# Fitting a Nanobody to a Mixed Greasy and Polar Site

How does a small protein grip a surface where greasy side chains sit among charged and polar ones? Each binder residue must suit its own neighbors: oily against oily, hydrogen bonds where polar groups would otherwise go unpaired, and no excess bulk where the backbones meet.

The target is phosphoribosylformylglycinamidine cyclo-ligase from Gammaproteobacteria, an enzyme of purine biosynthesis. The binder is a nanobody, numbered sequentially along the chain shown. Every structure here, and every judgment of which design binds better, is computed; nothing was measured.

Target sequence: MKKNKNRLTYKKSGVDIAKASSLISVLKDKRKRSGVLSGIGGFASLFAIDNKKYKNPVIVCGTDGVGTKLKLATLLNQHNSIGQDLLAMCVNDVITTGADPILFLDYLATGSINLKIHKTVLKGIKSACDKHNFILIGGETAEMPGMYSKNDYDLAGFCVGLVDKKNILIKKM

Starting nanobody: QVQLVESGGGLVQVGGSLRLSCVVSGSDSNLLYIGWYRQAPGKRREMVADIDIADRTEYAGSVKGRFTISRDNAKKTSYLQMNNVKPEDTGVYYCRLLRGGVYWGQGTQVTVSS

Folding the sequences together gives this model.
């Protein structure tokens, strides 16, 4: 006799795959974005550099986390601006080198997915990217019971920009 | 393609006020990081004010409290409000946009006289 569906009874370990998929759906972008070969939902994010615009391209990366503002957002139950704040911190590090900010990736970790709160956070990130024509090209949402309290979440971002080597701003005052 | 045009310069008396404008054309993008610089005769071009993507501002110590930078992304324009001007504020004022390198305007002359 062969294996059947009842041998999959151990598939729940505090991770809600349906909630995670529902959460990610707010980030989907049906627009075709120049240079994107693989975006959200793929195994990795793939972006083709325009070698007509950048003859000697330099990749510029900025990363940051929201930090203690997460405590305030939770205490006040106000989550609509935290994604915009994250984006600004990451993007400013890239812009000040002279680079064009192009790509953004996020990392959201929580003890338990709360669709209302976490969709609000991710929509804020997506909206901020759309406002400035940045590409939210990838990211991660992790449900980590035991590492985070049920009502806690952590949020980090990563901005990738491009600049032609001759246009890098060195020794910016 | 991208062009920056300053306006609003001119002659102003000590203690007076002047408002400079910088209109950016040739792009539909928001002004993510834009600022104002100035150059007096025989001196290096120096930063006056910057405004970043999050509307955070930075000022040279010599103008702090007297000048205010602002931005209107709908009009693709940055403003520099100059109050209580001093003779040392005399110079050519340039706007600077950071976007895949740096873009400068041609400048507008400000002359402070008694």
């Amino acid at each position: 006799m062969k294996k059947n569906k009842n041998r999959l009874t151990y598939k729940k370990s505090g991770v809600d795959i349906a909630k995670a998929s529902s959460l990610i759906s707010v980030l989907k972008d049906k627009r075709k974005r120049s240079g994107v070969l693989s975006g959200i939902g793929g195994f990795a994010s793939l972006f083709a550099i325009d070698n007509k615009k950048y003859k000697n391209p330099v990749i510029v990366c900025g990363t940051d986390g929201v930090g203690t503002k997460l405590k305030l957002a939770t205490l006040l139950n106000q989550h609509n601006s935290i994604g915009q704040d994250l984006l600004a911190m990451c993007v400013n590090d890239v812009i000040t080198t002279g680079a064009d900010p192009i790509l953004f990736l996020d990392y959201l970790a929580t003890g338990s997915i709360n669709l209302k709160i976490h969709k609000t956070v991710l929509k804020g990130i997506k909206s901020a990217c759309d406002k400035h024509n940045f590409i939210l090209i990838g990211g991660e949402t992790a449900e980590m019971p035991g590492m985070y309290s049920k009502n806690d979440y952590d949020l980090a971002g990563f901005c990738v920009g491009l600049v032609d080597k001759k246009n890098i701003l060195i020794k910016k005052m | 393609q991208v062009q920056l045009v300053e306006s609003g310069g001119g002659l102003v008396q000590v203690g007076g006020s002047l408002r400079l404008s910088c209109v950016v054309s040739g792009s539909d993008s928001n002004l993510l990081y834009i600022g104002w610089y100035r150059q007096a005769p025989g001196k290096r071009r120096e930063m006056v004010a910057d405004i970043d993507i999050a509307d955070r501002t930075e000022y040279a110590g010599s103008v702090k409290g007297r000048f205010t930078i602002s931005r209107d992304n709908a009009k693709k324009t940055s403003y520099l409000q100059m109050n209580n001007v001093k003779p040392e504020d005399t110079g050519v004022y340039y706007c600077r946009l950071l976007r895949g390198g740096v873009y400068w305007g041609q400048g507008t002359q400000v002359t402070v006289s008694s």

On the target, Ala88, Val91, Ile95, Phe134 and Leu169 supply the greasy character, while Asn92, Asp100, Lys131 and His132 supply the polar one. The nanobody meets them with three loops, CDR1, CDR2 and CDR3. Each design below changes the incumbent, the best design so far, which at first is the starting nanobody.

## 1. I53L

Binder residue Ile53, in CDR2, lies against the target's Ala88, Val91, His132 and Phe134. The mutation swaps it for leucine, equally greasy and the same size but branched differently.

When I53L is modeled, the complex with the target is predicted to be destabilized, and the starting nanobody remains the incumbent. The model gives no reliable placement for Leu53, so no contacts can be compared. The change in side-chain shape is the likeliest cause, though that is only an inference.

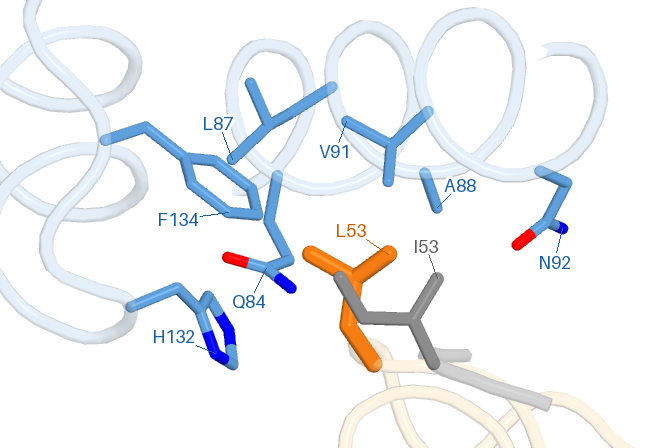
Close-up of I53L, with the old side chain in gray, the new one in orange and target residues, including Ala88, Val91, His132 and Phe134, in blue. Throughout, dashed lines are the polar contacts of just the one model drawn; a bond that most other predictions lack is treated as absent in the text.

## 2. A54P

Next along CDR2, the binder's Ala54 makes only slight contact with the target's Ala88. The mutation replaces it with proline, whose ring restricts the backbone.

All told, the A54P variant is predicted to bind the target much more weakly, and the incumbent stands. The position of Pro54 is not predicted with confidence. With so little contact to lose, the cause may be proline's stiffness acting on the loop as it stands.

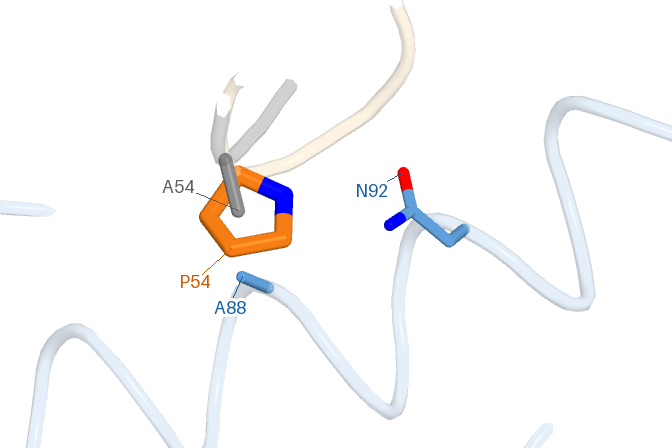
Close-up of A54P, laid onto the earlier design's pose, with the target's Ala88 and Asn92.

## 3. L98W

Leu98 sits in CDR3 and nestles against the target's Ile95 and Leu169. Tryptophan is still largely greasy, but far bigger and aromatic.

It is the L98W variant whose binding to the target is assessed here, and that binding is predicted to be far weaker than the incumbent's. The starting nanobody is kept. Trp98 has no dependable modeled contacts; the inference is that its double ring is too large for the space leucine fills.

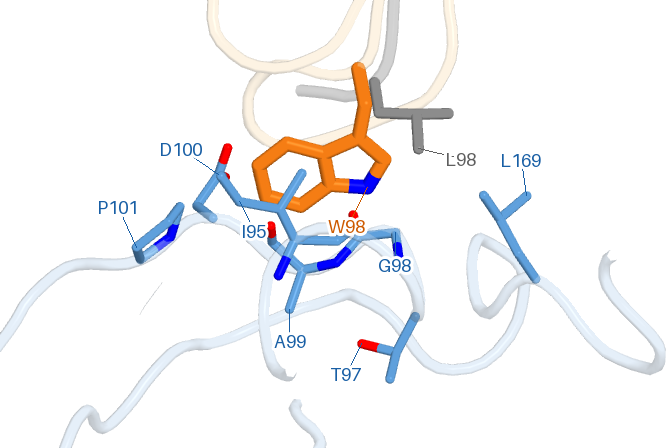
Close-up of L98W, laid onto the earlier design's pose, with target residues including Ile95, Pro101 and Leu169.

## 4. L98S

The same leucine, with its contacts to the target's Ile95 and Leu169, now becomes serine, which is small and polar.

When L98S is modeled, the complex with the target is predicted to be strongly destabilized, so the incumbent does not change. Ser98 cannot be placed with confidence. Serine probably offers too little greasy surface to two greasy neighbors.

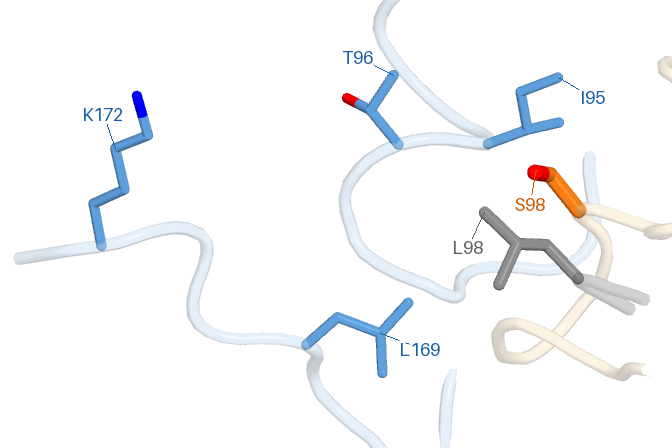
Close-up of L98S, with the target's Ile95, Thr96, Leu169 and Lys172.

## 5. G100V

Gly100, also in CDR3, works through its backbone, which hydrogen-bonds with the backbone of the target's Gly98 and also to Asp100. Valine adds a branched, greasy side chain.

All told, the G100V variant is predicted to bind the target far more weakly, and the incumbent is retained. Whether the backbone bonds survive is unclear, because the predicted pose is unreliable here. A plausible reading is that valine brings unwelcome greasy bulk to a place where the two chains meet closely.

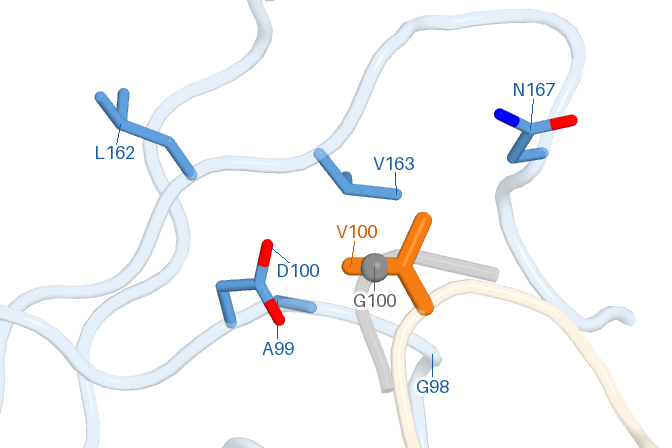
Close-up of G100V, with target residues including Gly98, Asp100 and Asn167.

## 6. N30S/L32E/L98V

Three mutations arrive together. In CDR1, the side chain of Asn30 hydrogen-bonds to the backbone of the target's Lys131 and to His132, while Leu32 rests against Ile95, Pro101, His132 and Phe134. In CDR3, Leu98 touches Ile95 and Leu169. Serine, glutamate and valine replace them.

It is the N30S/L32E/L98V variant whose binding to the target is assessed here, and that binding is predicted to be weaker than the incumbent's, which is not replaced. None of the three new residues has a trustworthy pose. A charged glutamate among greasy neighbors is a natural suspect, but this design cannot separate its effect from the others.

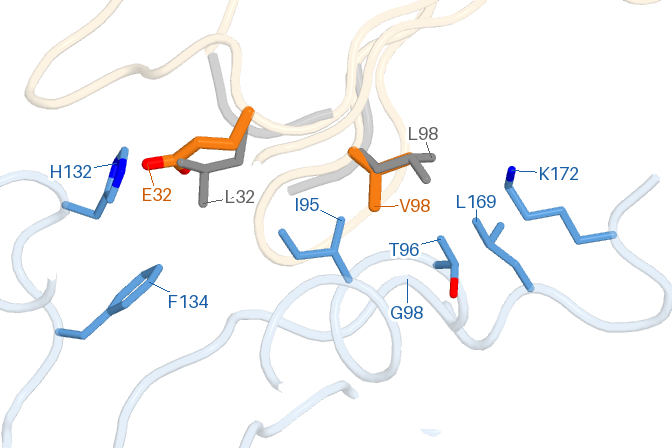
Close-up of L32E and L98V, laid onto the earlier design's pose, with target residues including Ile95, His132, Phe134 and Leu169.

## 7. L98H

Leu98, the CDR3 residue set against the target's Ile95 and Leu169, is changed to histidine, a polar ring.

When L98H is modeled, the complex with the target is predicted to be greatly destabilized, and the incumbent carries on. No firm contacts can be assigned to His98. Its polarity is probably a poor match for the greasy pair it faces.

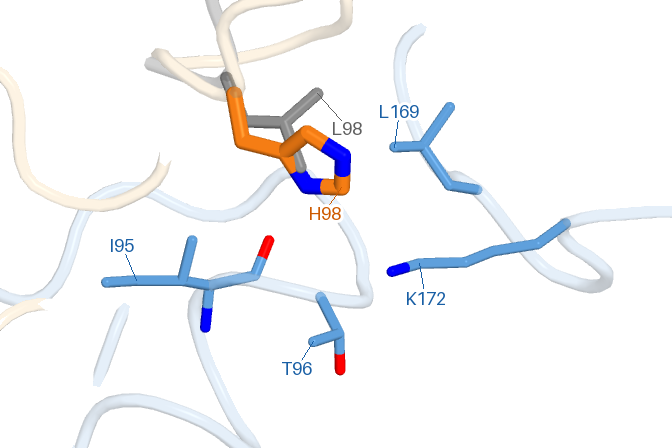
Close-up of L98H, with the target's Ile95, Thr96, Leu169 and Lys172.

## 8. L98F

Phenylalanine at the same position keeps the greasy character that suits the target's Ile95 and Leu169, but exchanges leucine's compact branch for a larger, flat ring.

All told, the L98F variant is predicted to bind the target more weakly, so the starting nanobody is still the one to improve on. The model is not confident about where Phe98 sits. Since polarity is not the issue, the ring's size and shape are the likelier problem.

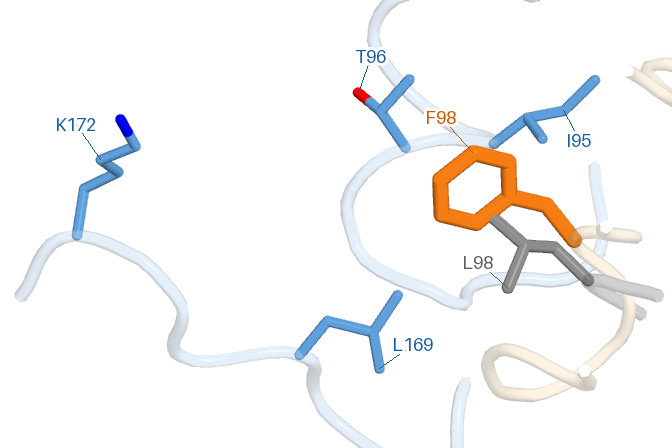
Close-up of L98F, with the target's Ile95, Thr96, Leu169 and Lys172.

## 9. D52S

Asp52, in CDR2, both hydrogen-bonds to the target's Asn92 and lies against it. Serine can also hydrogen-bond, but it is shorter and uncharged.

It is the D52S variant whose binding to the target is assessed here, and that binding is predicted to be far weaker than the incumbent's, which stays in place. Ser52 lacks a well-defined pose. Perhaps the shorter side chain covers Asn92 less well.

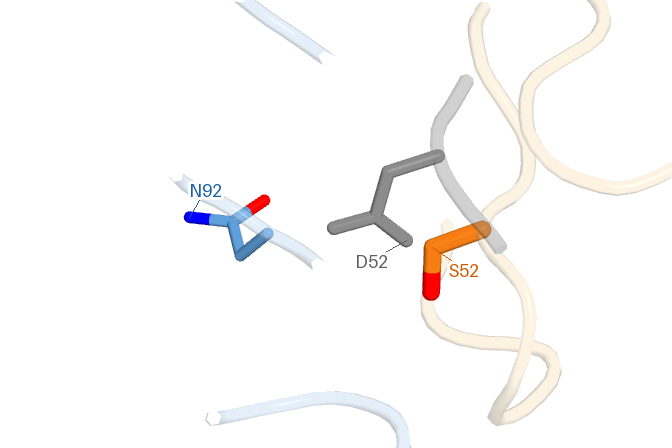
Close-up of D52S, with the target's Asn92.

## 10. G101T

Gly101, in CDR3, shares a backbone-to-backbone hydrogen bond with the target's Gly98. Threonine adds a branched side chain.

When G101T is modeled, the complex with the target is predicted to be severely destabilized, leaving the incumbent as it was. The new contacts are too uncertain to read. The added bulk probably disturbs a close meeting of backbones.

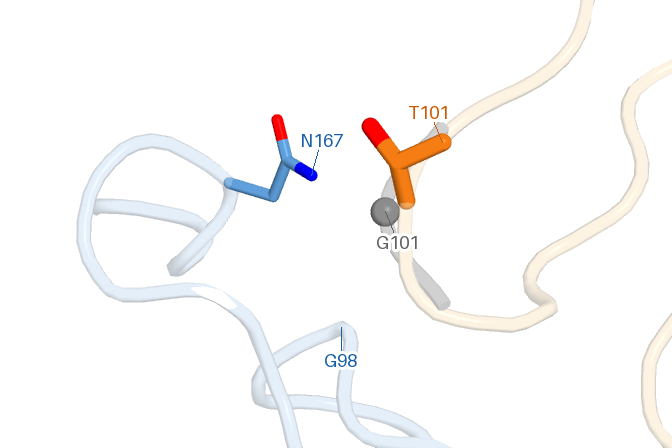
Close-up of G101T, with the target's Gly98 and Asn167.

## 11. G100S

Back at Gly100, the backbone bonds with the target's Gly98 and Asp100 are again at stake. Serine adds a small side chain with a hydroxyl group.

All told, the G100S variant is predicted to bind the target more strongly, and it becomes the incumbent. Both backbone interactions persist, the backbone also hydrogen-bonds to Asn167, and the serine side chain adds a hydrogen bond to Asp100. That small polar group probably suits an acidic neighbor.

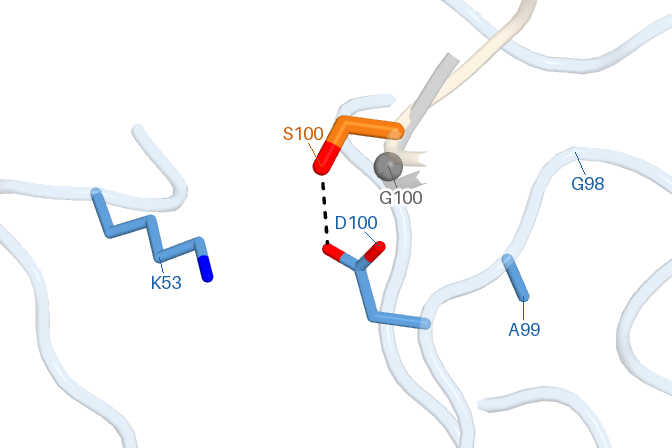
Close-up of G100S, with the target's Lys53, Gly98, Ala99 and Asp100.

## 12. V102E

Working from the G100S design, this mutation changes Val102, a CDR3 residue that leans on the target's Leu169, to glutamate. The new side chain is longer and negatively charged.

It is the V102E variant whose binding to the target is assessed here, and that binding is predicted to be stronger than the incumbent's, so V102E joins G100S in the new incumbent. Glu102 keeps the contact with Leu169. Its charge may also be favored by the nearby lysines, Lys171 and Lys172, although no direct contact with either is seen.

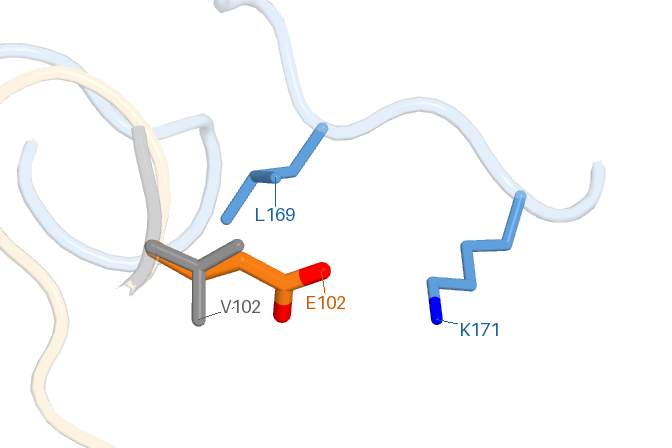
Close-up of V102E, with the target's Leu169 and Lys171.

## 13. D52L

Asp52 still hydrogen-bonds to the target's Asn92 and lies against it. Leucine can keep the second interaction but not the first.

When D52L is modeled, the complex with the target is predicted to be essentially unaffected, and the mutation is not carried forward. Leu52 still covers Asn92. Nearby, Ile53 gains Leu87 and a backbone hydrogen bond to Asn92 but loses Phe134, and Ala54 reaches Gln84. Asn30 loses its bond to His132, and Tyr33 its touch on Thr96. These gains and losses may roughly cancel.

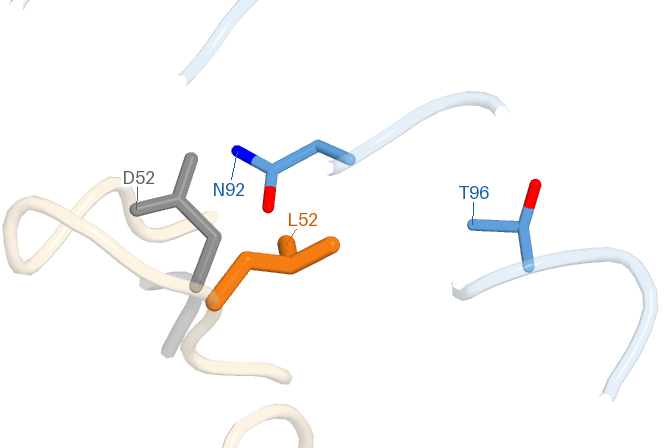
Close-up of D52L, with the target's Asn92 and Thr96.

## 14. L32G

Leu32, in CDR1, is in contact with the target's Ile95, Pro101, His132 and Phe134. Glycine removes the side chain altogether.

All told, the L32G variant is predicted to bind the target far more weakly, and the incumbent keeps G100S and V102E only. Gly32 is not confidently placed, but it has no side chain with which to fill the space. Lost greasy contact is the probable reason.

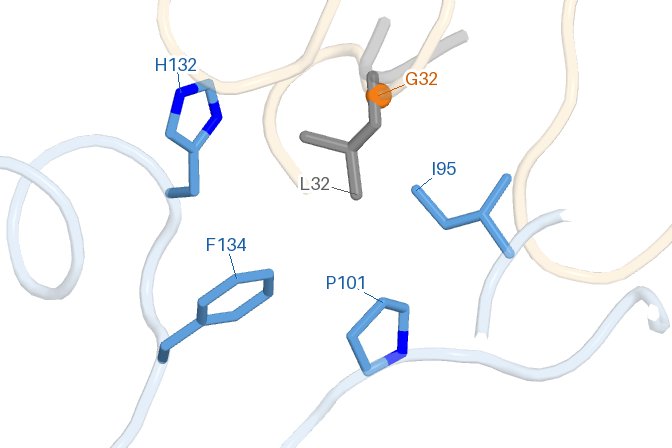
Close-up of L32G, with the target's Ile95, Pro101, His132 and Phe134.

## 15. N30R/R56Y/R99H

Asn30 hydrogen-bonds to the target's Lys131 backbone and to His132. Arg56, in CDR2, has no steady contact, and Arg99, in CDR3, only grazes Gly98 and Asp100. They become arginine, tyrosine and histidine.

It is the N30R/R56Y/R99H variant whose binding to the target is assessed here, and that binding is predicted to be far weaker than the incumbent's, which is unchanged. Yet Arg30 hydrogen-bonds to the backbones of Pro101, His132 and Asn133 and touches Phe134, while Tyr56 hydrogen-bonds to Asp85. His99 gains nothing, and Tyr33 loses Thr96. The contacts do not explain the drop, nor can it be assigned to one mutation.

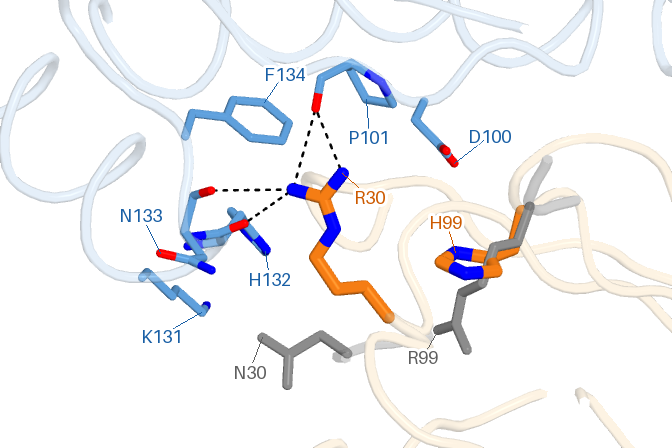
Close-up of N30R and R99H, with target residues including Asp100, Lys131, His132 and Phe134.

## 16. R96V

Arg96, in CDR3, has only a faint contact with the target's Leu169. In the starting nanobody it also sits near Lys172, a like charge. Valine removes the positive charge.

When R96V is modeled, the complex with the target is predicted to be destabilized, so arginine stays in the incumbent. Val96 makes no steady contact. Leu98 gains Leu169 but loses Thr96, as does Tyr33. These small shifts do not clearly account for the result, and relieving the like charge brings no predicted benefit.

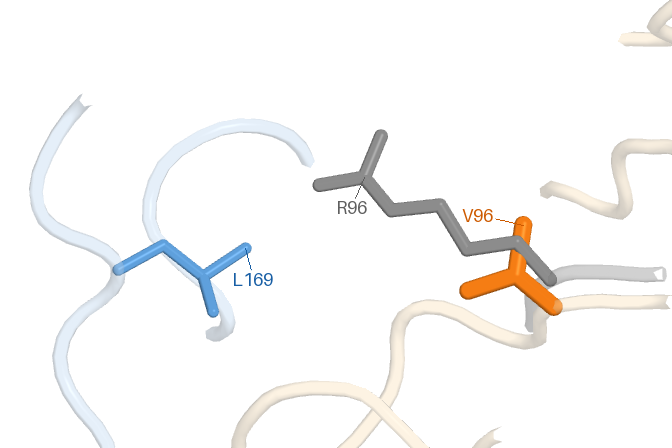
Close-up of R96V, with the target's Leu169.

## 17. D52L/I53L/A54P

Three neighbors in CDR2 change at once. Asp52 hydrogen-bonds to the target's Asn92 and lies against it, Ile53 covers Ala88, Val91, His132 and Phe134, and Ala54 lightly meets Ala88. Leucine, leucine and proline take their places.

All told, the D52L/I53L/A54P variant is predicted to bind the target more strongly, and it becomes the incumbent, with G100S and V102E retained. Leu52 stays against Asn92. Leu53 keeps all its predecessor's contacts, adds Ile95, and makes a backbone hydrogen bond to Asn92. Pro54 rests on Gln84, and Leu98 regains Leu169, though Tyr33 loses Thr96. The fuller greasy contact may help, but the gain belongs to the trio, not to any one member.

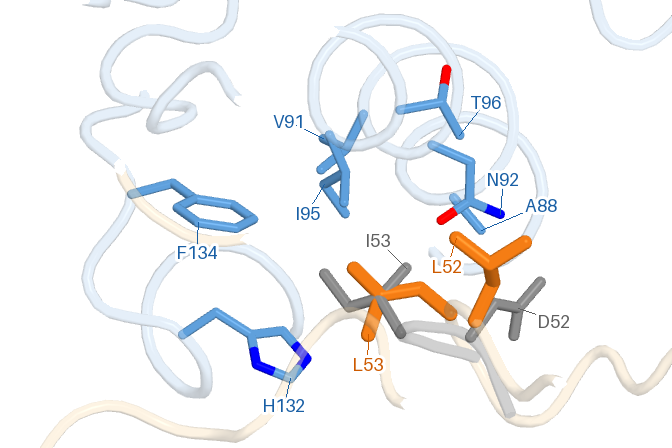
Close-up of I53L and D52L, with target residues including Ala88, Asn92, Ile95 and Phe134.

## 18. L98V

In this incumbent, Leu98 touches the target's Ile95, Thr96 and Leu169. Valine is greasy too, but shorter.

It is the L98V variant whose binding to the target is assessed here, and that binding is predicted to be on par with the incumbent's, so leucine is kept. Val98 holds on to Leu169 alone, and Leu53 loses Ile95, while Tyr33 regains Thr96. Valine's greasy character may be enough to offset its smaller reach.

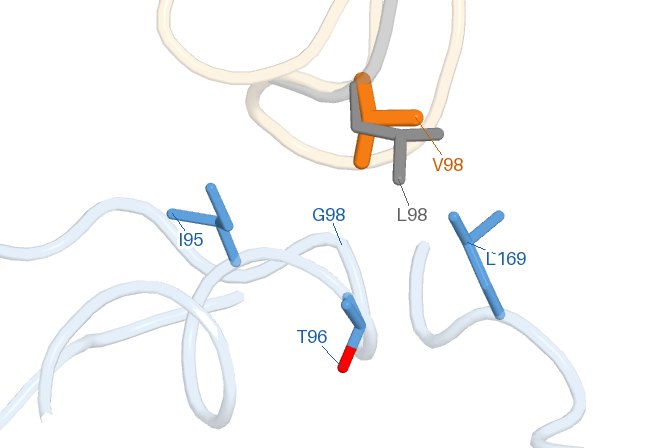
Close-up of L98V, with the target's Ile95, Thr96, Gly98 and Leu169.

## The best design and what the site wants

The best design overall carries D52L/I53L/A54P/G100S/V102E, and is predicted to bind far more strongly than the starting nanobody.

Final nanobody: QVQLVESGGGLVQVGGSLRLSCVVSGSDSNLLYIGWYRQAPGKRREMVADILLPDRTEYAGSVKGRFTISRDNAKKTSYLQMNNVKPEDTGVYYCRLLRSGEYWGQGTQVTVSS

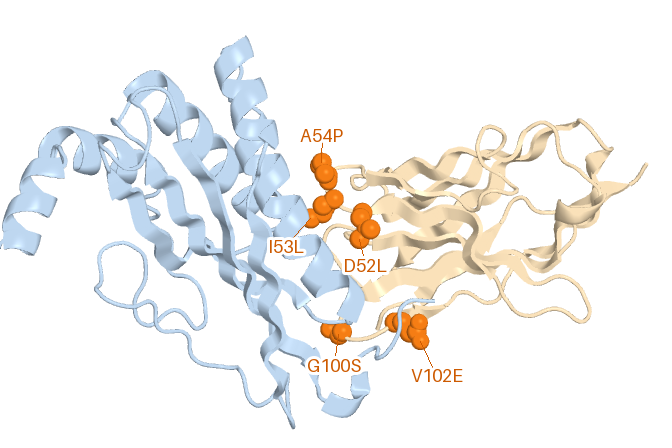
The whole final complex, with the target pale blue, the binder pale orange and the side chains that differ from the start shown as orange spheres.

The predictions favor a greasy core. Position 32 wants a greasy side chain against Ile95, Pro101 and Phe134, since removing it is costly. Position 98 wants a medium-sized, branched greasy one: leucine or valine serves, while polar or aromatic replacements are predicted to weaken binding.

In CDR2, position 52 seems to need cover over Asn92 more than a hydrogen bond to it, as leucine matches aspartate while serine does poorly, though those two were tried in different backgrounds. Leucine at 53 and proline at 54 are favored only together with leucine at 52; on their own, in the starting nanobody, each is predicted to do harm.

Where CDR3 meets Gly98 and Asp100, small residues are favored. Position 100 accepts serine but not valine, and position 101 is best left as glycine. Glutamate suits position 102, near the target's lysines, and arginine is better kept at 96 for reasons the contacts leave open. Asparagine at 30 bonds to Lys131 and His132 and is a sensible residue to keep, but it was changed only in company, so its own worth remains untested.